Designing a minibinder against a multicopper oxidase domain

The binder covers the edge of a β-sheet and the loops beside it. The middle of this surface is mostly apolar, one end is a loop rich in acidic residues, and the other end combines an acidic residue, a proline and a tyrosine. The target is the multicopper oxidase domain-containing protein from Marinobacter gelidimuriae; multicopper oxidases use bound copper to couple the oxidation of their substrates to the reduction of oxygen. Every structure and every binding effect described here was computed, not measured at the bench.

Target sequence: MKTTLLAGALGLLLPAIGLAGEYNLTVDRVQIDTGDFVKEGIGYNGASPGPVMRFKEGEEVSINVTNNLNEMTSIHWHGMILPFTQDGVPGISFPGIEPGETFTYKFPITQSGTFWYHSHAGFQEPDGAYGAIVIEPEGR

Starting minibinder, 80 residues: SAAEEELLRLLRRKFNVLDERRSKGLPAFPKLAVLVEVPREDGSPRHYLVVRLRDGFHVDGRVFRSVEEVVRFLEEVRRQ

Computed backbone of the complex, before any changes:
């Protein structure tokens, strides 16, 4: 596993090191083509399912979630071990993400394998608000 | 359901299926979602969430009408 840092001023020639993952998700109303008909649903970054997010075991991720809906939303990181306040369960771990707001989920990646993310608000997941996560094992 | 089973059979045979989820299904929520890893000859592997909705198969924002079309798309990715 290698880490590369791009140089700044004194580090004009410093290699780029991408240690922290910063990700941006928008929660949007989208049109979902079921193959049979088109239905309005909810997606991430303009699509349902959302992007497959790839993390590396050992990194810390920051995921900026902007709610473009007219209702509260949240993202639950299904099966992941993370701080309680980042679990994304409205009314339990945090109040949720109100319309027009951005909430930043921040947690260390302590596992590898496959996981899923989805809305934990109302019926948003079955309306299309879900996606997958692949976490690469730390190389050592 | 026959299409779902054929999809799983071909994906498992030709690619690396990392996970799958099933649900009771709603029109916009898949009865089957399959997380597939496609190893590439000249690059890092790619990951796709392949979902079955009503009469369509969804991969990476594309809608395909048959399992064969999905497999053909993923095989093209492998050759990159």
């Amino acid at each position: 596993m290698k880490t590369t840092l791009l140089a700044g001023a004194l580090g004009l020639l410093l290699p780029a090191i991408g240690l922290a993952g910063e990700y941006n998700l928008t929660v949007d109303r989208v049109q979902i083509d079921t193959g049979d008909f088109v239905k309005e649903g909810i997606g991430y970054n303009g699509a349902s399912p959302g992007p497959v997010m790839r993390f590396k075991e050992g990194e810390e991720v920051s995921i900026n979630v902007t709610n473009n809906l007219n209702e509260m939303t949240s993202i639950h990181w299904h099966g992941m071990i993370l701080p309680f306040t980042q679990d994304g369960v409205p009314g339990i771990s945090f109040p949720g993400i109100e319309p027009g707001e951005t909430f930043t989920y921040k947690f260390p990646i302590t596992q590898s394998g496959t996981f899923w993310y989805h809305s934990h608000a109302g019926f948003q997941e079955p309306d299309g608000a879900y996606g997958a996560i692949v976490i690469e094992p730390e190389g050592r | 359901s026959a299409a779902e089973e054929e999809l799983l059979r071909l994906l498992r045979r030709k690619f690396n299926v990392l996970d799958e989820r099933r649900s009771k299904g709603l029109p916009a929520f898949p009865k089957l979602a399959v997380l597939v890893e496609v190893p590439r000859e000249d690059g890092s592997p790619r990951h796709y969430l392949v979902v079955r909705l009503r009469d369509g198969f969804h991969v990476d924002g594309r809608v395909f009408r048959s399992v064969e079309e999905v497999v053909r798309f993923l095989e093209e990715v492998r050759r990159q």

In the starting model, binder L18, L35, H47 and L49 lay over the apolar middle, formed by target V52, T114, A132 and V134, with W116 alongside. Binder R54, D55, G56 and H58 met the acidic loop, target D33 to D36. Binder F29 and P30 covered the far end, at target E125, P126 and Y130. This starting binder was the first reference. Each design below was compared with the reference of the moment and replaced it only if favored.

1. The first design carried R21→H + R46→Y. R21, on the binder's first strand, packed against target W116, while R46, on the third strand, only brushed target R54. The pair was disfavored by the calculation, and the reference stayed. H21 still lay on W116 and Y46 found no lasting partner. The binder shifted, losing hydrogen bonds from D55 to target T34 and from H58 to the backbone of D33, which may account for part of the result.

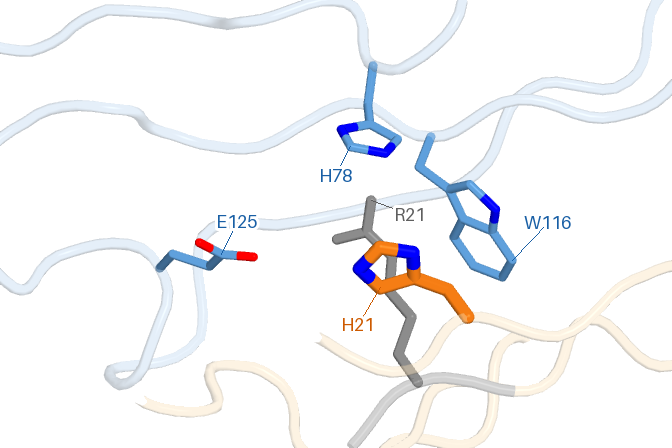
Close-up of R21→H near target H78, W116 and E125, with the old side chain in gray, the new one in orange and the target in blue. In every panel, a dashed line is a polar contact in that particular model; the text goes by what most predictions agree on, which may be fewer bonds.

2. L18→V + R21→L + F29→E came next. L18 packed on target T114 and V134, R21 on W116, and F29, in the loop after the first strand, on E125, P126 and Y130. The calculation strongly disfavored this design, so the reference was kept. V18 and E29 were left with only glancing contacts, though L21 still covered W116. Glutamate beside target E125 probably brought two negative charges together, but the three replacements were not separated.

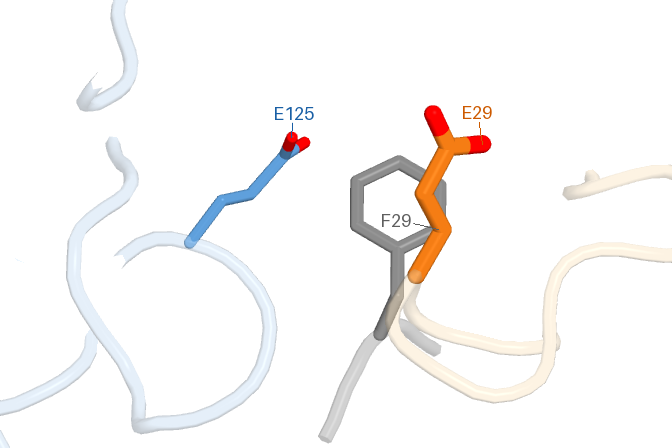
Close-up of F29→E near target E125, with the old binder laid onto the new pose.

3. This design combined A28→G + H58→L. A28, in the same loop as F29, lightly touched target I32, K39, P126, D127 and G128. H58, on the fourth strand, packed on D33 and hydrogen-bonded to its backbone. The pair was favored by the calculation, and both replacements entered the reference. G28 and L58 themselves made only slight contacts. After a shift in pose, however, binder K31 packed on target G35, hydrogen-bonded to T34 and formed a salt bridge with D36. That pairing of opposite charges may have offset the lost H58 bond.

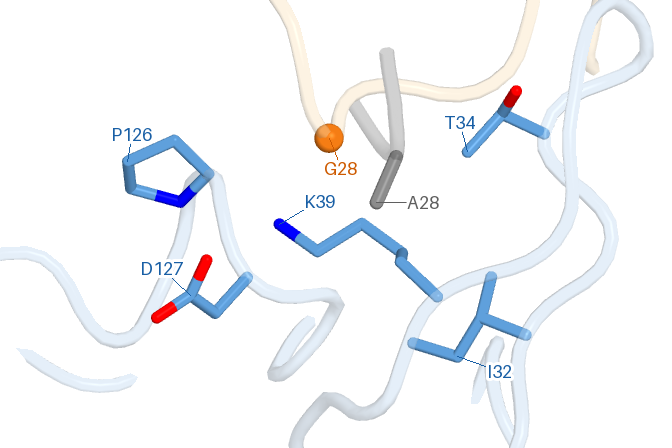
Close-up of A28→G near target I32, T34, K39, P126 and D127.

4. P30→Y + R54→E followed. P30 packed on target Y130. Binder R54, in the loop after the third strand, packed on D33, G35, D36 and F37, with a backbone hydrogen bond and a salt bridge to D33. The design was disfavored by the calculation and set aside. Y30 kept Y130, but E54 held no steady contact, and K31 lost its contacts with the acidic loop. Reversing the charge at position 54, next to target D33 and D36, is a likely contributor.

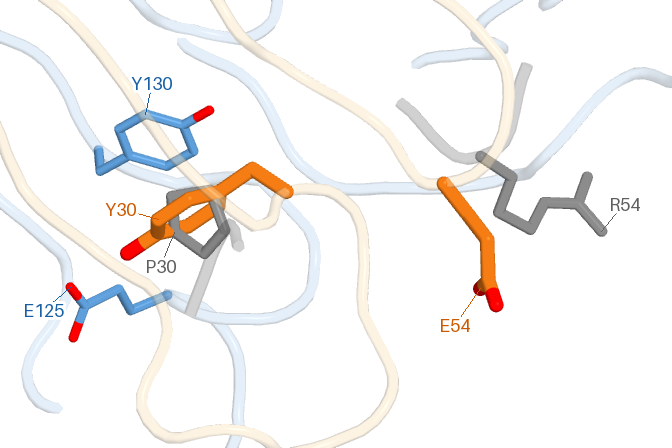
Close-up of R54→E and P30→Y near target E125 and Y130, with the old binder laid onto the new pose.

5. K31→L + L35→Q altered the second strand. K31 held target T34, G35 and D36, as described above, and L35 packed on V52 and A132. The calculation disfavored the pair strongly, and the reference was unchanged. The model gave no placement reliable enough to compare contacts. Polar glutamine is probably a poor match for the apolar patch, and leucine cannot pair with D36, but the two effects cannot be told apart.

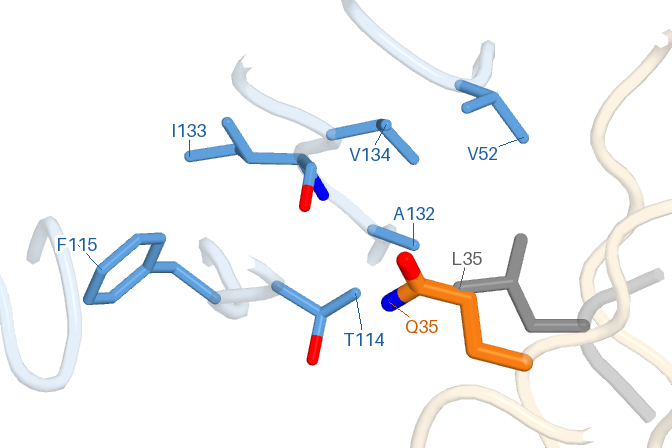
Close-up of L35→Q near target V52, T114, F115, A132, I133 and V134.

6. L49→I + R54→D were tried together. L49, on the third strand, packed on target P49, V52, W116 and A132, and binder R54 gripped D33 and its neighbors as before. This design, too, was disfavored by the calculation, and neither replacement was kept. I49 retained all its partners and added G131, whereas D54 had no steady contact and K31 again came away from the loop. As with glutamate, a negative charge at position 54 would be expected to repel the acidic loop.

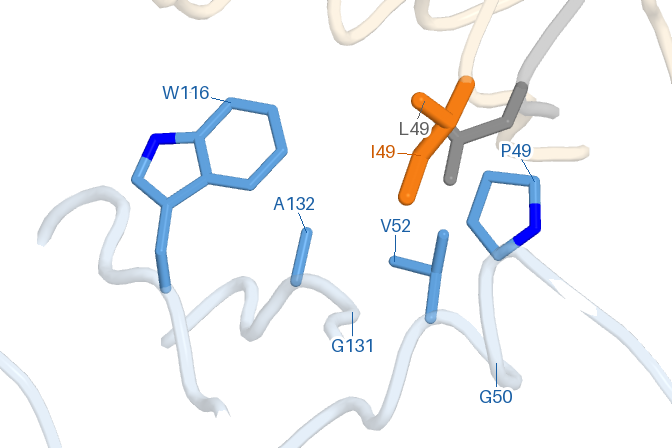
Close-up of L49→I near target P49, G50, V52, W116, G131 and A132.

7. L35→M + S44→A returned to the second strand and added a change at the start of the third. L35 packed on target V52 and A132; S44 only grazed R54 and E136. The design was strongly disfavored by the calculation, leaving the reference in place. M35 packed on V134 instead, and binder H47 lost its packing on V52 and R54, keeping only a backbone hydrogen bond to R54. Methionine is also apolar, so the difference in side-chain shape may matter here.

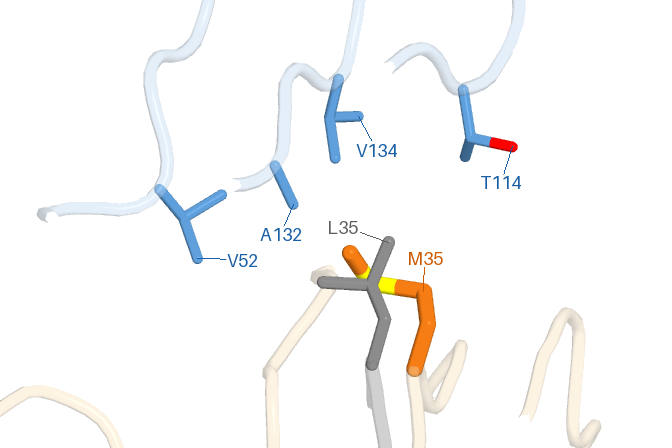
Close-up of L35→M near target V52, T114, A132 and V134.

8. The next pair was R21→I + F29→L. In the reference, R21 packed on target W116 and formed a salt bridge with E125, while F29 packed on E125 and P126. The calculation disfavored the design, so it was not adopted. I21 gained apolar contacts with T114 and A132 while keeping W116, and L29 moved to H118 and Y130. Isoleucine carries no charge to pair with E125, which may have cost more than the new packing returned.

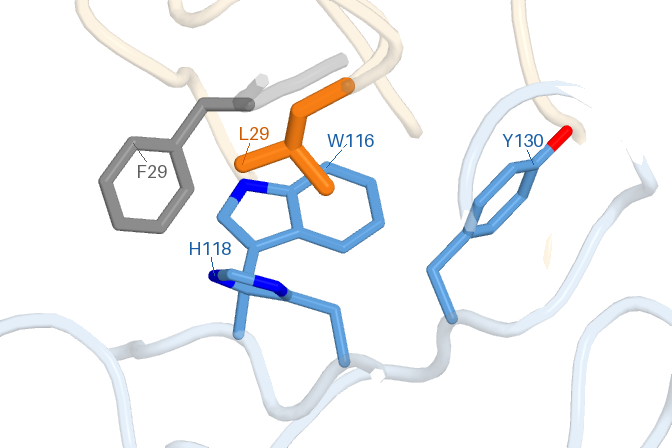
Close-up of F29→L near target W116, H118 and Y130, with the old binder laid onto the new pose.

9. G28→R + K31→R placed arginine at two positions near the acidic loop. G28 made only light contacts with target T34, F37, K39 and P126; K31 held T34, G35 and D36. The calculation neither favored nor disfavored the pair, and the reference was retained. R28 merely grazed P126. R31 kept the salt bridge with D36 and the bond to T34, and added a side-chain hydrogen bond to the backbone of G35. Keeping the positive charge probably explains why position 31 tolerated the change.

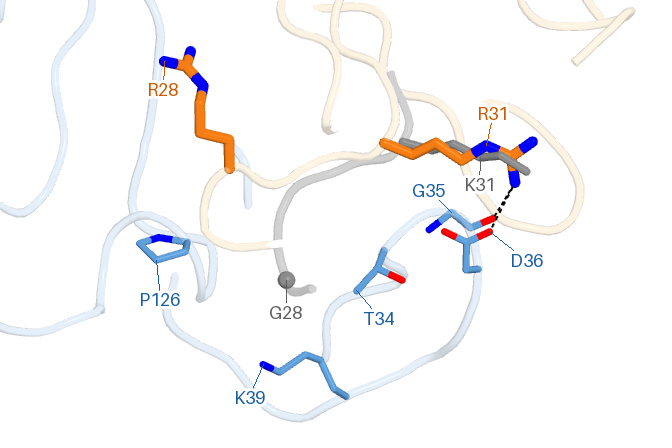
Close-up of K31→R and G28→R near target T34, G35, D36, K39 and P126.

10. P45→Q + H47→V fell on the third strand. P45 only skimmed target R54 and E136, while H47 packed on V52, R54 and V134 and hydrogen-bonded to R54. The design was strongly disfavored by the calculation and dropped. V47 kept V52 alone, Q45 had no steady partner, and K31 lost its hold on the acidic loop. Valine is smaller than histidine and may simply cover too little of this surface.

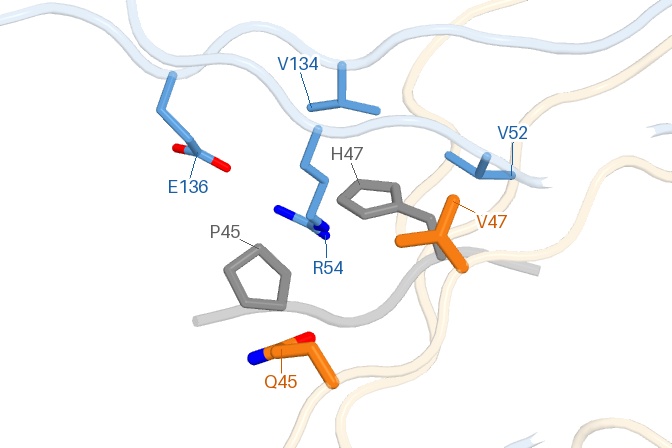
Close-up of H47→V and P45→Q near target V52, R54, V134 and E136.

11. R21→M + L53→Y + D55→N spanned both ends of the interface. R21 packed on target W116 and paired with E125, L53 packed on D33, and D55 had no steady contact. Taken together, the replacements were disfavored by the calculation, and none was carried forward. M21 kept W116 but not the salt bridge, Y53 moved to I32, and N55 remained without a partner. Losing the positive charge opposite E125 is a plausible cost, though the pose also shifted.

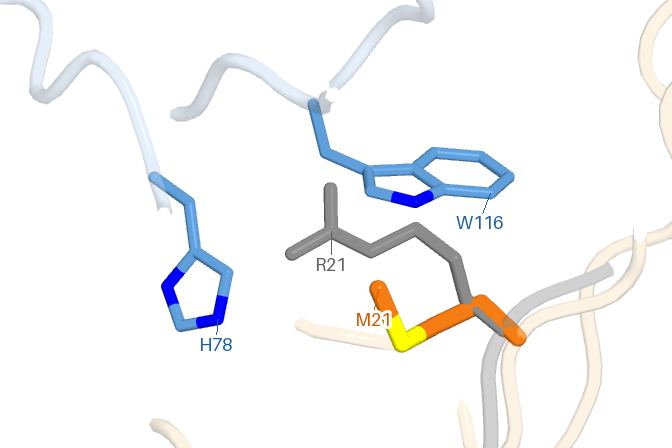
Close-up of R21→M near target H78 and W116, with the old binder laid onto the new pose.

12. L18→I + D19→Q + F29→E changed the first strand and the loop after it. L18 packed on target V134, D19 packed on and hydrogen-bonded to W116, and F29 packed on E125 and P126. The calculation strongly disfavored the design, and the reference stood. No dependable placement emerged, so the new contacts cannot be read. Glutamate at position 29 would again face the negative charge of E125, but its share of the loss is unknown.

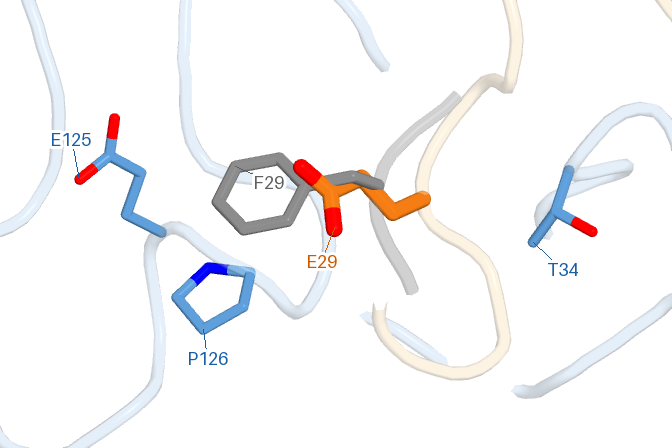
Close-up of F29→E near target T34, E125 and P126, with the variant laid onto the earlier design's pose.

13. D19→V + L35→I paired two neighboring strands. D19 packed on and hydrogen-bonded to target W116; L35 packed on V52 and A132. Again the verdict was strongly disfavored by the calculation, and the reference did not change. The placement was too uncertain to interpret. Valine has no polar group with which to replace the bond to W116, while isoleucine at position 35 differs from leucine only in shape.

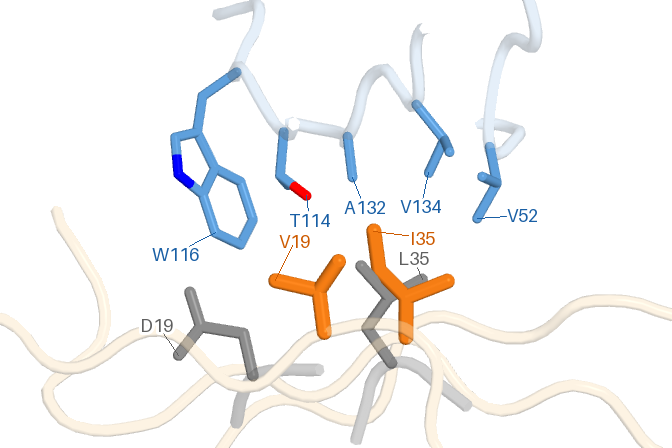
Close-up of L35→I and D19→V near target V52, T114, W116, A132 and V134.

14. F29→I + L53→Y touched both loops. F29 packed on target E125 and P126, and L53 on D33. The pair was favored by the calculation, and both replacements joined the reference. I29 only grazed P126, but Y53 packed on I32 and T34, and G28 gained a backbone hydrogen bond to K39. K31 lost its contacts with T34, G35 and D36, so those were evidently not essential. The larger, aromatic tyrosine may have helped by covering more of the loop.

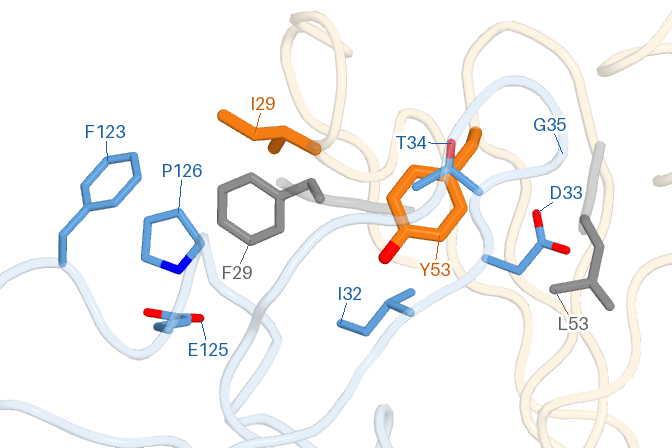
Close-up of F29→I and L53→Y near target I32, D33, T34, G35, F123, E125 and P126.

15. L35→Q + H47→D + L58→W were tested on this updated reference. L35 packed on target V52, T114 and A132; H47 packed on V52, R54 and V134 and hydrogen-bonded to R54; L58 lightly touched I32 and D33. The design was strongly disfavored by the calculation and left out. The model offered no trustworthy pose. Putting polar side chains at both 35 and 47 probably suits the apolar middle badly, but the contribution of tryptophan remains open.

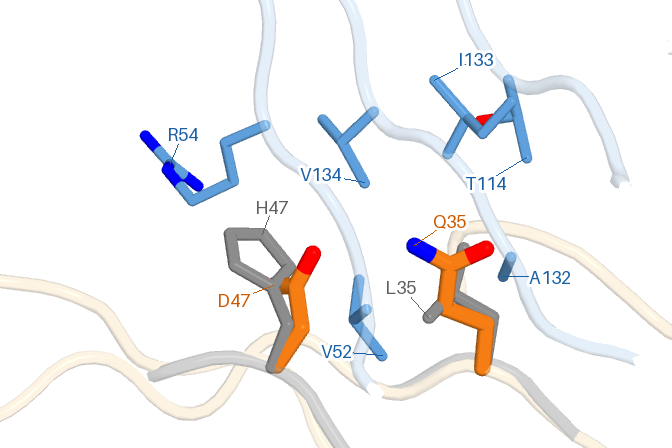
Close-up of L35→Q and H47→D near target V52, R54, T114, A132, I133 and V134, with the variant laid onto the earlier design's pose.

16. H47→Y + L49→I were neighbors on the third strand. H47 had the contacts just described, and L49 packed on target P49, W116, G131 and A132. The calculation was indifferent to the pair, and the reference was kept. Y47 lost the hydrogen bond to R54 but still packed on V52, R54 and V134; I49 kept its partners and added V52. Both new side chains are large enough to preserve the packing, which probably explains the tolerance.

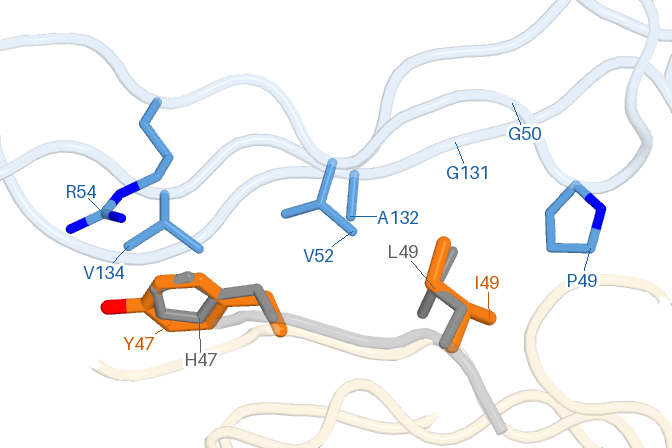
Close-up of L49→I and H47→Y near target P49, G50, V52, R54, G131, A132 and V134.

17. L35→Q + R65→D joined the apolar middle to the acidic end. L35 packed on target V52, T114 and A132, and the R65 side chain hydrogen-bonded to the backbone of G35. The calculation strongly disfavored this design, and the reference remained. No reliable pose was available for comparison. Aspartate would bring negative charge towards a loop that already holds D33 and D36, while glutamine would again sit against apolar residues.

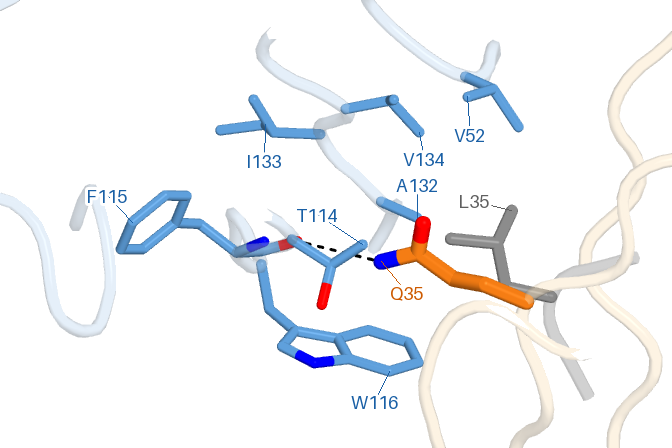
Close-up of L35→Q near target V52, T114, F115, W116, A132, I133 and V134.

18. L35→F + R65→K changed the same two positions, whose contacts in the reference were those just given. This version was also strongly disfavored by the calculation, so nothing was carried forward. The pose was again unreliable. Lysine keeps the positive charge at position 65, and phenylalanine is apolar but larger than leucine, so a poor fit at position 35 is one possible cause.

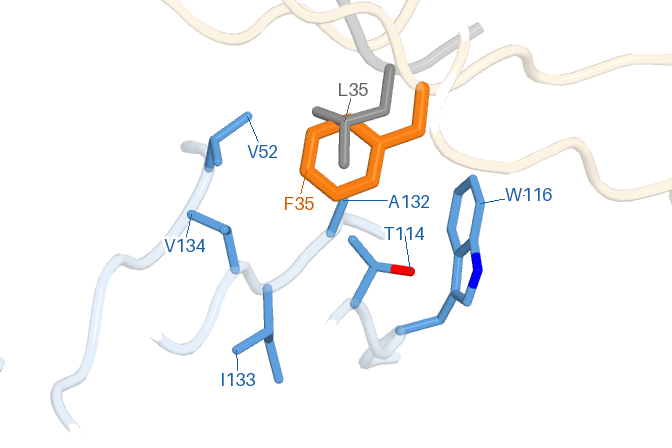
Close-up of L35→F near target V52, T114, W116, A132, I133 and V134.

19. L26→R + R46→D + D55→N were introduced together. L26 and R46 had no steady target contact, while D55 packed on target D36 despite their matching negative charges. The design was favored by the calculation, and all three replacements were adopted. R26 and D46 still touched nothing steadily, but N55 packed on D36 and hydrogen-bonded to it. Removing the like charge is a reasonable explanation, although any effect of the other two replacements is hidden.

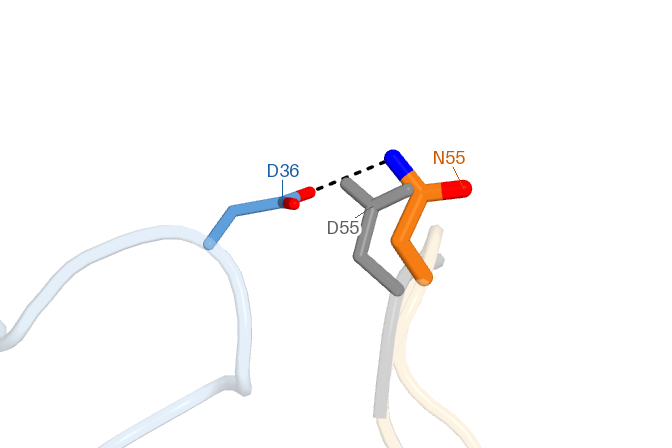
Close-up of D55→N near target D36.

That design was the best overall, and was strongly favored by the calculation over the starting binder. It carries A28→G, H58→L, F29→I, L53→Y, L26→R, R46→D and D55→N.

Final sequence: SAAEEELLRLLRRKFNVLDERRSKGRPGIPKLAVLVEVPREDGSPDHYLVVRYRNGFLVDGRVFRSVEEVVRFLEEVRRQ

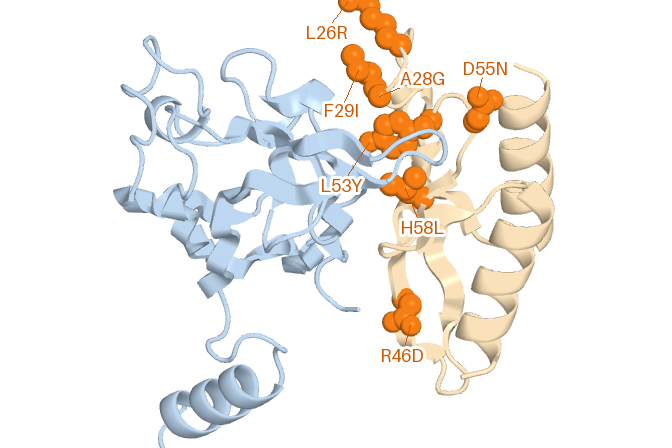
The whole final complex, with the target in pale blue, the binder in pale orange and the side chains that differ from the start as orange spheres.

What this target wants from a binder, as far as the predictions show, begins with an apolar center. Binder L35, against target V52, T114 and A132, looks the most demanding: glutamine, methionine, isoleucine and phenylalanine were all strongly disfavored there, though always alongside another change. The predictions favor keeping leucine. Position 49 needs an apolar side chain, and isoleucine seems acceptable. Position 47 favors a side chain broad enough to cover V52, R54 and V134; histidine or tyrosine serves, while valine and aspartate appeared only in disfavored designs.

At W116 and E125, the predictions favor arginine at position 21, which can pack on the tryptophan and pair with the glutamate. Histidine, leucine, isoleucine and methionine all appeared in disfavored designs, never alone. Keeping D19 and L18 is the cautious choice, since their replacements were tested only in strongly disfavored combinations. At position 29, avoid glutamate near E125; isoleucine was accepted together with Y53.

Around the acidic loop, target D33 to D36, the predictions favor positive or neutral polar groups over added negative charge. N55 suits D36, and R65 is best left in place, although its replacements were always paired with changes at L35. Acidic residues at position 54 were disfavored in the earlier reference, but binder R54 has no listed contact in the final model, so its importance there is uncertain. Tyrosine at position 53 can cover I32 and T34, yet it appeared in both a disfavored and a favored design, a reminder that a replacement's value depends on its companions.